# Side-chain swaps in a minibinder against a Ponticaulis recombinase family protein

The target was a recombinase family protein from Ponticaulis, possibly a single domain of it.

Target sequence: RNGPVMRIGYTRVSTDKQTLFQSEEALRQAGCDKIFSDFAVSATAKKRPGLIEARAALKSGDTFVVLSIDRAFRSTIEGLTVLDELHKQGITFHSIWQNIDTTTPEGRKWFTYAVADAEYEKAVISRRTKLAMQAAKDRGVKFGRKTVMTPAKQRRASKLLTEGCSGCEIARKLDISRSTMFRYAREAELMAS

Starting binder sequence: MTENEKALAELMKLIKEAAAARKEMDKAKKITPEMLKEYKSLLKQYVEISKKVEFSEKEFPFPEFFKKRRKEIIKELKEIEKQ

Backbone model:
Amino acid sequence: RNGPVMRIGYTRVSTDKQTLFQSEEALRQAGCDKIFSDFAVSATAKKRPGLIEARAALKSGDTFVVLSIDRAFRSTIEGLTVLDELHKQGITFHSIWQNIDTTTPEGRKWFTYAVADAEYEKAVISRRTKLAMQAAKDRGVKFGRKTVMTPAKQRRASKLLTEGCSGCEIARKLDISRSTMFRYAREAELMAS
Amino acid sequence: MTENEKALAELMKLIKEAAAARKEMDKAKKITPEMLKEYKSLLKQYVEISKKVEFSEKEFPFPEFFKKRRKEIIKELKEIEKQ
Repeated sequence: RNGPVMRIGYTRVSTDKQTLFQSEEALRQAGCDKIFSDFAVSATAKKRPGLIEARAALKSGDTFVVLSIDRAFRSTIEGLTVLDELHKQGITFHSIWQNIDTTTPEGRKWFTYAVADAEYEKAVISRRTKLAMQAAKDRGVKFGRKTVMTPAKQRRASKLLTEGCSGCEIARKLDISRSTMFRYAREAELMAS
Repeated sequence: MTENEKALAELMKLIKEAAAARKEMDKAKKITPEMLKEYKSLLKQYVEISKKVEFSEKEFPFPEFFKKRRKEIIKELKEIEKQ
């Protein structure tokens, strides 16, 4: 362990500087050693420089502190993905207003289940259309494109019909059923029209 | 271990397995009937167990996660069986 164990706070505020100041004061009063923030950043912004800096400052054994998960991130579920990544690095977290602290047994139970639930939600959201399309295909008729009447047999059958061979005789010569040969002959008559 | 603690452990196991089964179906070129059957079985077990328990806020900070998840899983099962 290099250096002292740290409590590193993060907040995101889109509204105004007074709210940012109040959020940073709440984190300071909660014992945060460093506080990072993103101001005037919408929930849809691609970049969060304050969050990037906070993550870069965190080391194994530190605690990541937010006021609440849904205020720091776009949603509780998305925030849990980031927190799980930090947890794998040995970083615990504390959500002050939600009173969730993964240094406690109760907080760890909640976190463990919430991460599993978030993984399921991510899987469902990304692939719902694939399951619907596959179920529709499974109801489709399985068609056999391979027919007993190959193109080669069709050419031979047509030639033998022109030469006056009976359908039964042709079926024997081509090793196909009589019903297959008669069906082919009927279809060939219709097409010759 | 209380009955609610046993149920929570089983629900966690089932949701993890359902996520893994869903990911395998997403990676596959074709979803087999066996894959879909396994996935549906996991979802049905989750619904069955989650209906038998009610968690207080003291036992679980956000009990609404279970109610919301149950409703969504029931909806997904109906969509799969409809098709």

Nothing was measured in the lab: every structure was modelled, and the effect of every swap was judged by computation.

## Design 1: Q45→R

Q45→R was predicted to be beneficial, scoring above the starting binder. Neither glutamine nor arginine at this position in the binder's second helix made steady contact with the target, so the contacts did not explain the gain. The swap was carried forward, and this design became the incumbent, the best so far.

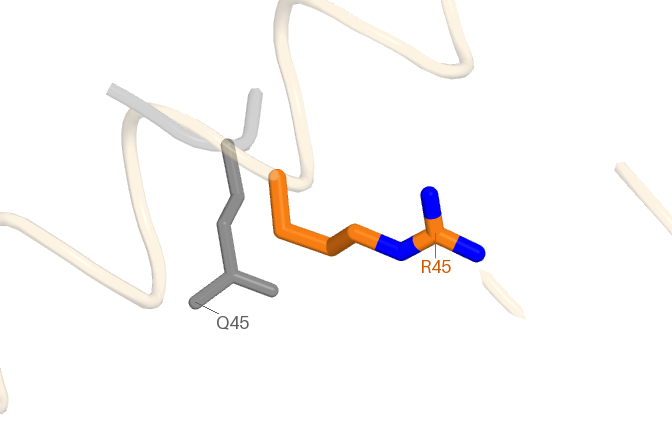
Q45→R, with the old side chain in gray and the new in orange; target residues would be blue, but none is close enough to be drawn. Dashes in these pictures mark polar contacts in a single prediction; some don't hold up in repeat predictions, and the text doesn't count them.

## Design 2: D26→V

D26→V was predicted to be neutral and was not kept. In the binder's first helix, the aspartate had only grazed target R127 and K130, whereas valine packed against target T129. Binder M25 also met target M133, and binder K30 lay against the similarly charged target R139. These extra contacts brought no net benefit.

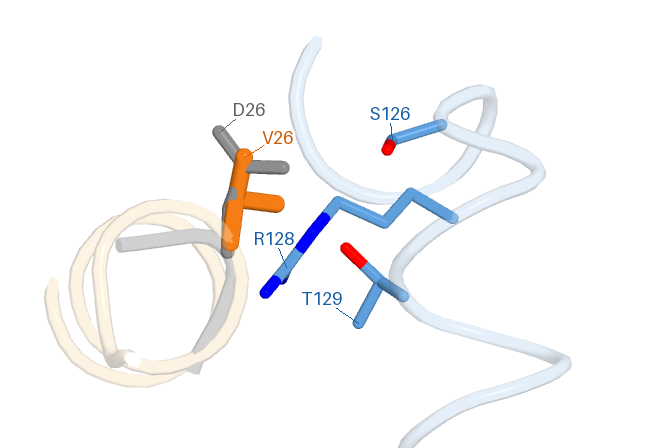
D26→V beside target S126, R128 and T129, with the old binder laid onto the new pose.

## Design 3: I15→A

With I15→A, the design scored far below the incumbent. The isoleucine, in the first helix, had packed against target A116 and Y120. The alanine version yielded no reliable pose, so its contacts could not be read. A lone methyl group probably left too much of this hydrophobic contact unfilled.

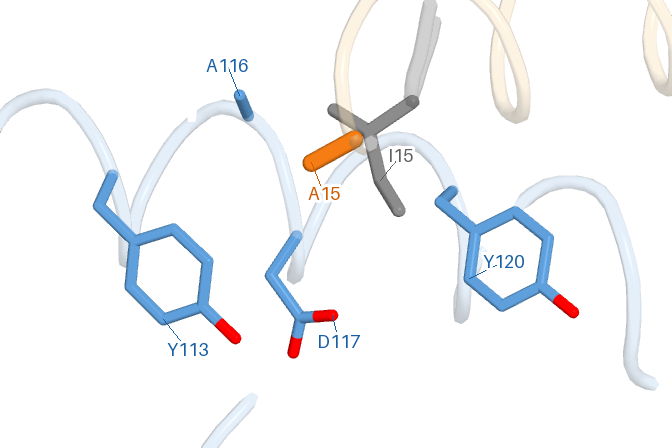
I15→A with target Y113, A116, D117 and Y120.

## Design 4: K82→R

K82→R was predicted to be deleterious. Near the end of the binder's third helix, lysine had no lasting contact with the target, and arginine merely brushed target K137. Elsewhere, binder F62 gained packing on target W110. Two positive side chains can repel, but so faint a contact offered little explanation for the loss.

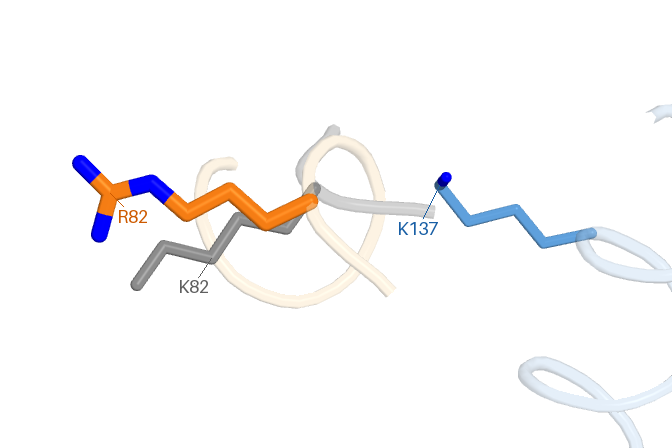
K82→R near target K137, with the old binder superimposed on the new pose.

## Design 5: I15→V

I15→V scored far below the incumbent. Valine kept the isoleucine's contact with target A116 but no longer packed against target Y120. It is also hydrophobic and branched, only one carbon smaller. Together with the alanine result, this suggested that position 15 needed enough reach to meet the tyrosine ring as well.

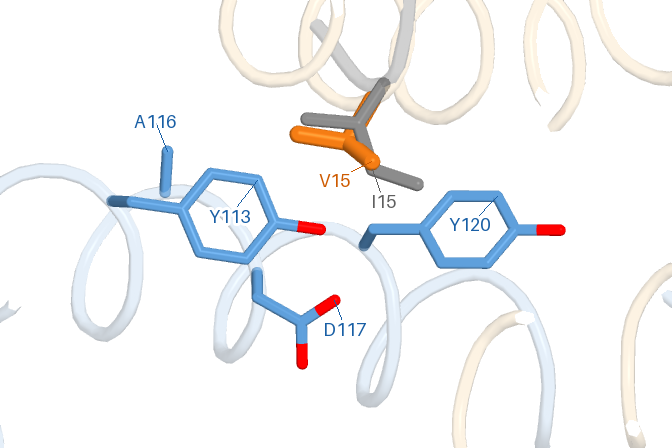
I15→V among target Y113, A116, D117 and Y120.

## Design 6: E79→S

The prediction for E79→S was neutral, and the incumbent stayed. Neither side chain at this third-helix position engaged the target consistently, so removing the charge had little to disturb. New packing between binder I31 and target L131 made no evident difference.

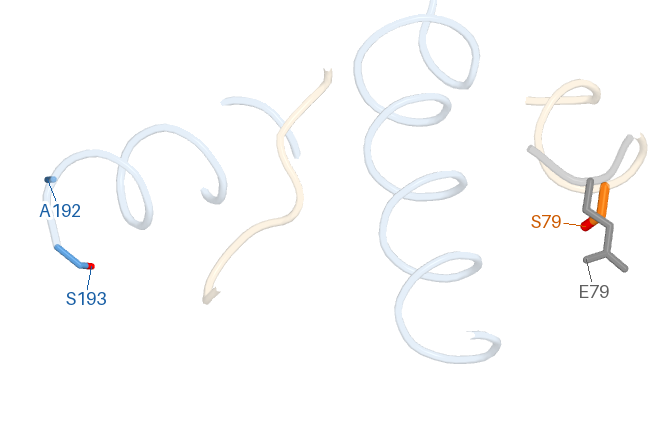
E79→S with target A192 and S193.

## Design 7: K16→V

K16→V was predicted to be deleterious. The first-helix lysine had packed on target A116, which valine scarcely reached. The salt bridge from binder E5 to target K109 disappeared, as did binder R22's packing and backbone hydrogen bond with target V124. Lysine's long carbon chain can serve as a packing surface, and the shorter valine, which also suits helices less well, may have loosened the fit along this helix.

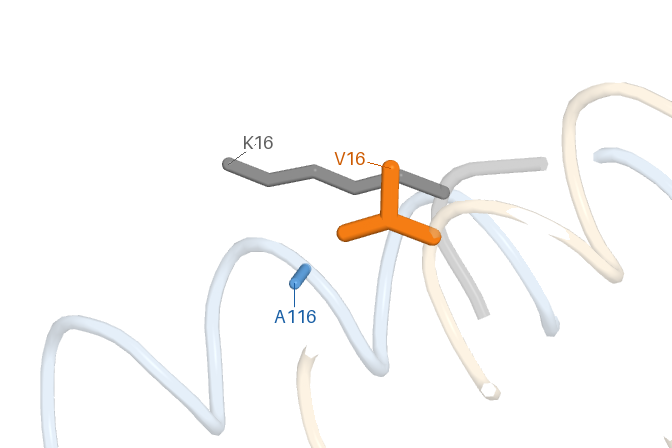
K16→V next to target A116.

## Design 8: I31→Q

The design carrying I31→Q scored below the incumbent. This binder loop position traded a glancing contact with target L131 for an equally faint one with target R127. Binder R22 lost hold of target V124, and binder P61 left target I100, while binder I15 and F62 gained contacts with target D117 and W110, respectively. The polar swap may have acted indirectly, though the contacts gave no clear cause.

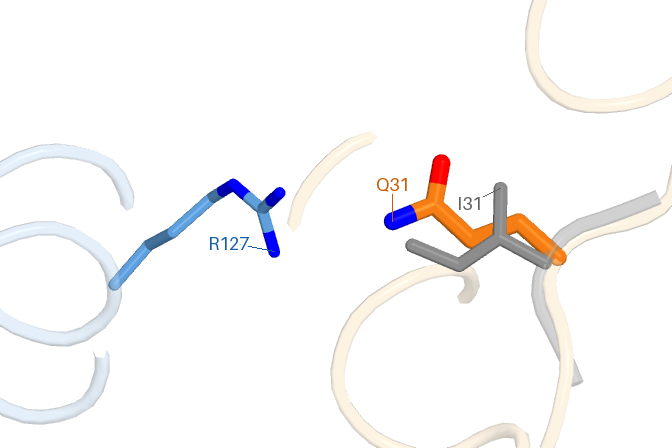
I31→Q near target R127, with the old binder laid onto the new pose.

## Design 9: F62→G

F62→G was predicted to be strongly deleterious. Phenylalanine, in the loop before the binder's third helix, had packed against target Q98 and I100. Glycine held no steady contact, and the pose shifted. Binder E5, R22 and F60 lost contacts with target K109, V124 and Y113, respectively. Having no side chain and an unusually flexible backbone, glycine may have unsettled the loop.

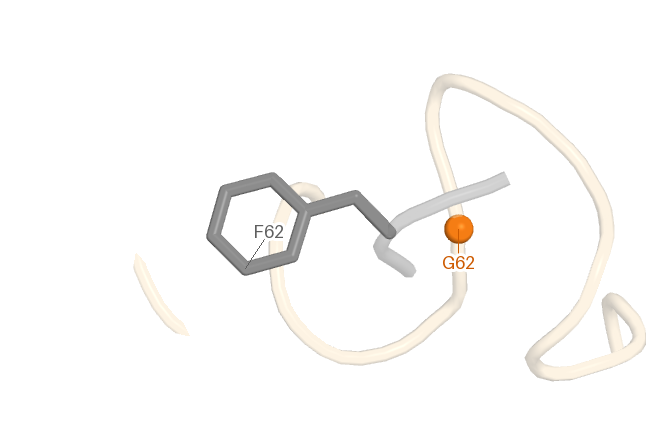
F62→G, with the old binder laid onto the new pose and no target residue near enough to draw.

## Design 10: P61→K

P61→K scored far below the incumbent. In the same loop, proline had nestled against target I100, E106 and W110, while lysine only skimmed target N99. Binder F60 lost target Y113, binder F65 lost target W110, and binder E59 approached the similarly charged target E106. New packing elsewhere, including binder F66 on target W110, did not compensate. Proline's compact, rigid ring probably both fitted the site and shaped the loop.

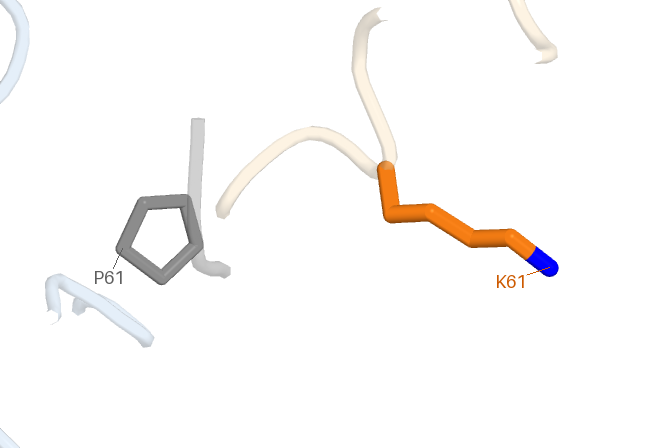
P61→K, with the old binder superimposed on the new pose and no target residue within drawing range.

## Design 11: D26→E

D26→E came out neutral in the prediction and was set aside. Where aspartate had brushed target R127 and K130, the longer glutamate hydrogen-bonded to target S126 and T129 and made packing and backbone contacts with target R128. Binder M25 and I31 also reached target M133. As with valine here, more contacts did not mean a better design, suggesting that this edge contributed little.

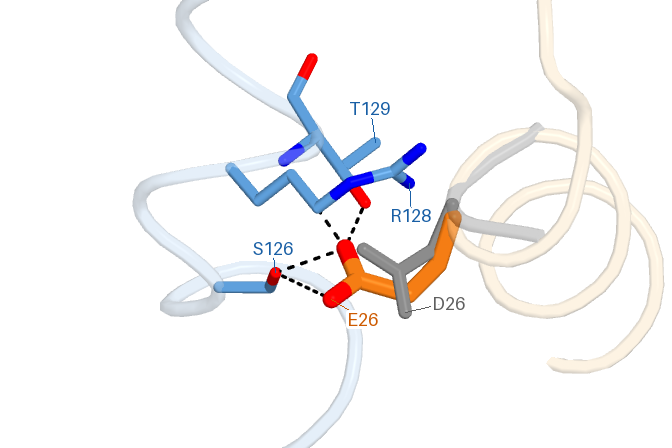
D26→E beside target S126, R128 and T129, with the old binder laid onto the new pose.

## Design 12: R22→Y

R22→Y scored level with the incumbent, which remained in place. Both side chains packed from the first helix onto target A123, V124 and R127. Tyrosine added target S126 and moved the backbone hydrogen bond from target V124 to R127. Elsewhere, gains and losses were mixed. A large side chain able to pack and hydrogen-bond seemed sufficient, with or without a positive charge.

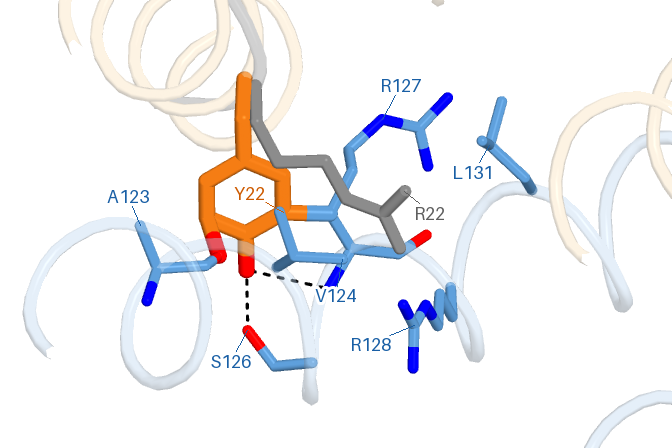
R22→Y with target A123, V124, S126, R127, R128 and L131.

## Design 13: F65→I

F65→I was predicted to be beneficial. In the third helix, phenylalanine had touched target T76, W110, Y113, A114 and D117, and isoleucine kept only the last three. Binder I15 gained packing on target Y113, and binder F60 on target K109. Binder E72 moved away from the similarly charged target E121, although binder E5 lost its salt bridge and binder L8 left target Y113.

The smaller hydrophobic side chain may have let its neighbors settle more comfortably. This design, carrying Q45→R + F65→I, became the incumbent.

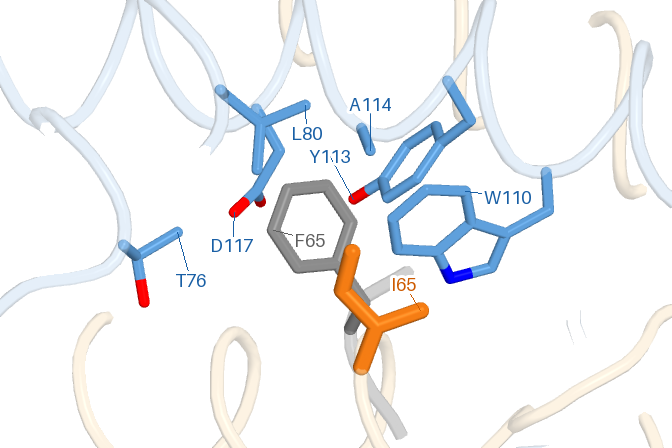
F65→I among target T76, L80, W110, Y113, A114 and D117.

## Design 14: F66→N

With F66→N, the design scored far below the new incumbent. The third-helix phenylalanine had packed on target Y113, which asparagine hardly touched. The recently gained contacts of binder I15 and F60 vanished, and the return of binder E5's salt bridge did not rescue the design. A small polar amide was probably a poor substitute for a broad nonpolar ring against the tyrosine.

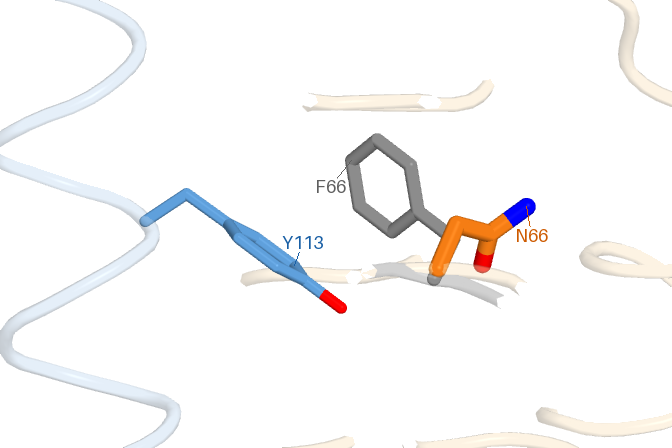
F66→N next to target Y113, with the old binder laid onto the new pose.

## Design 15: F62→S

F62→S was predicted to be neutral and was not adopted. Serine gave up phenylalanine's contact with target Q98 but still packed on target I100. The aromatic ring therefore appeared dispensable, and glycine's earlier loss may have reflected flexibility or the absence of any side chain. The comparison was imperfect, because only the serine design carried F65→I.

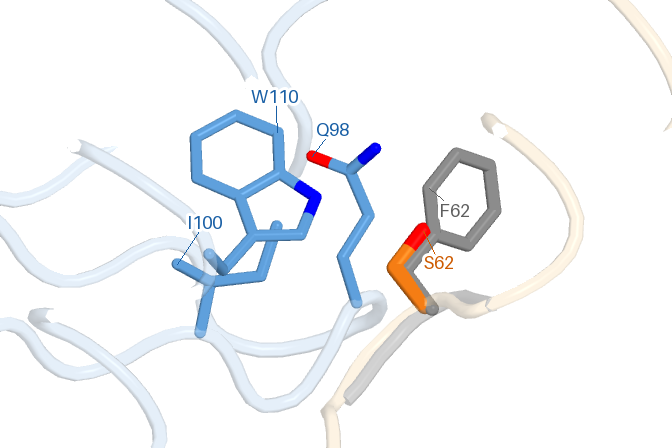
F62→S with target Q98, I100 and W110, the old binder superimposed on the new pose.

## Design 16: I65→K

For I65→K, the predicted effect was strongly deleterious. Isoleucine had packed on target Y113, A114 and D117, whereas lysine made no lasting contact, even with the oppositely charged aspartate. Binder I15, F60 and P61 also lost contacts with target Y113, K109 and E106, respectively. Since phenylalanine and isoleucine both packed here, the site seemed to favor a nonpolar side chain over a charged one that is costly to bury.

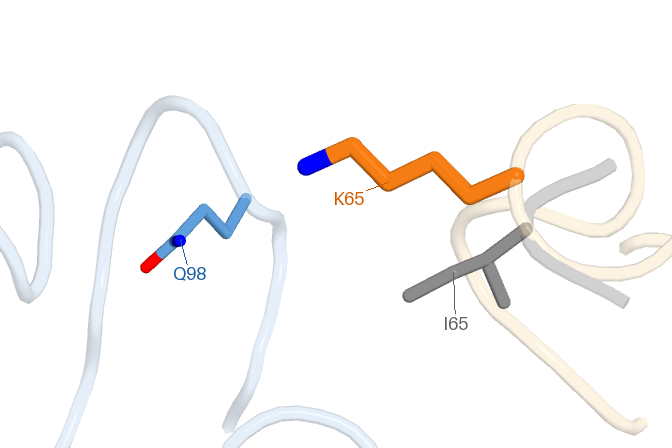
I65→K near target Q98, with the old binder laid onto the new pose.

## Design 17: P61→W

P61→W scored far below the incumbent. Tryptophan kept proline's contact with target I100 but exchanged target E106 and W110 for T76 and L80, and the pose shifted. Binder L8 and F60 left target K109, binder L43 left target Y120, and binder E59 again approached target E106. With both a charged and an aromatic replacement faring badly, proline's small size and backbone constraint looked important.

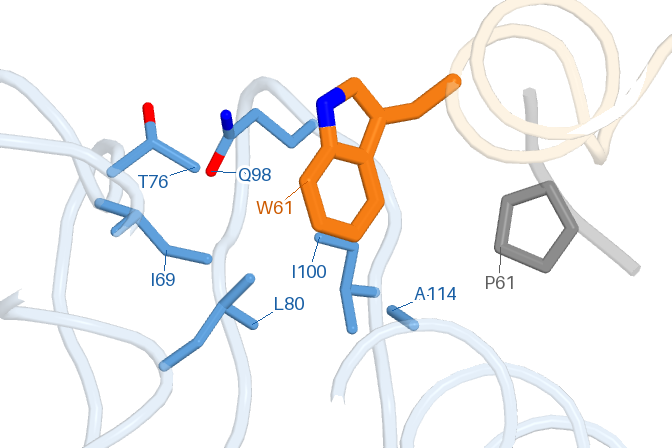
P61→W among target I69, T76, L80, Q98, I100 and A114, with the old binder superimposed on the new pose.

## Design 18: E76→R

E76→R was predicted to be neutral, leaving the incumbent unchanged. The third-helix glutamate had hydrogen-bonded to target Y120, while arginine sat near the positively charged target R128. Binder I15 and Y39 lost packing on target Y113 and Y120, but binder E5 and D26 formed salt bridges with target K109 and R127. Either these changes balanced out or the original hydrogen bond mattered little.

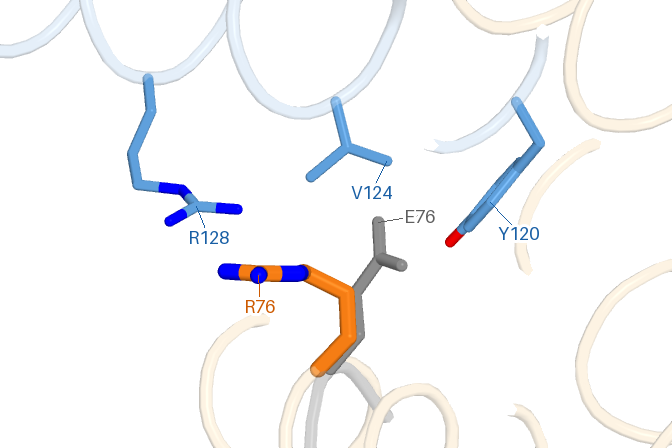
E76→R with target Y120, V124 and R128.

## The best design

Design 13, with Q45→R + F65→I, was the best overall. It scored far above the starting binder, and its interface was predicted with confidence.

Final binder sequence: MTENEKALAELMKLIKEAAAARKEMDKAKKITPEMLKEYKSLLKRYVEISKKVEFSEKEFPFPEIFKKRRKEIIKELKEIEKQ

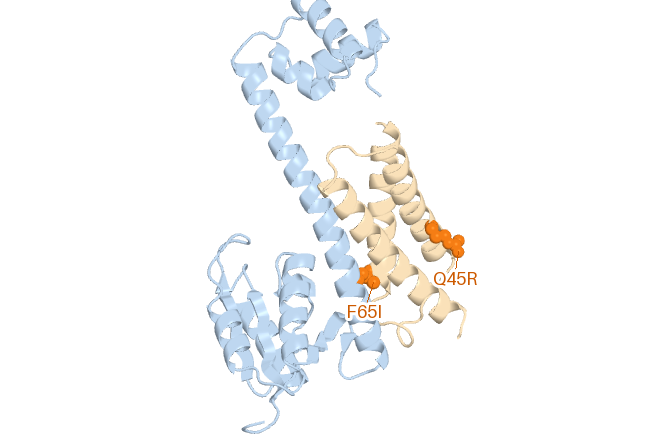
The whole final complex, with the target in pale blue, the binder in pale orange and the side chains of R45 and I65 as orange spheres.

## What the predictions favored against this target

The modelled interface centered on the target helix bearing W110, Y113, A116 and Y120. Against it, the predictions favored a hydrophobic residue with isoleucine's reach at binder position 15, a long side chain such as lysine at 16, isoleucine over phenylalanine at 65, and a large nonpolar ring at 66. In the binder loop they favored proline at 61, facing target I100, E106 and W110, while 62 accepted phenylalanine or serine.

Binder Y46 and Y39 hydrogen-bonded to target Y113 and Y120. Binder R69 formed salt bridges with target D117 and E121, and binder K23 with target E119. These positions were never swapped, so their importance remained untested. Binder positions 22, 26, 76 and 79 tolerated the replacements tried. Away from the main contacts, R45, I31 and K82 were preferred for unclear reasons.

The predictions argued against shortening binder residues 15 or 16, replacing P61 with something larger, or introducing glycine at 62, a charge at 65 or a small polar group at 66. They favored a close fit around the target's aromatic residues over additional contacts at the rim.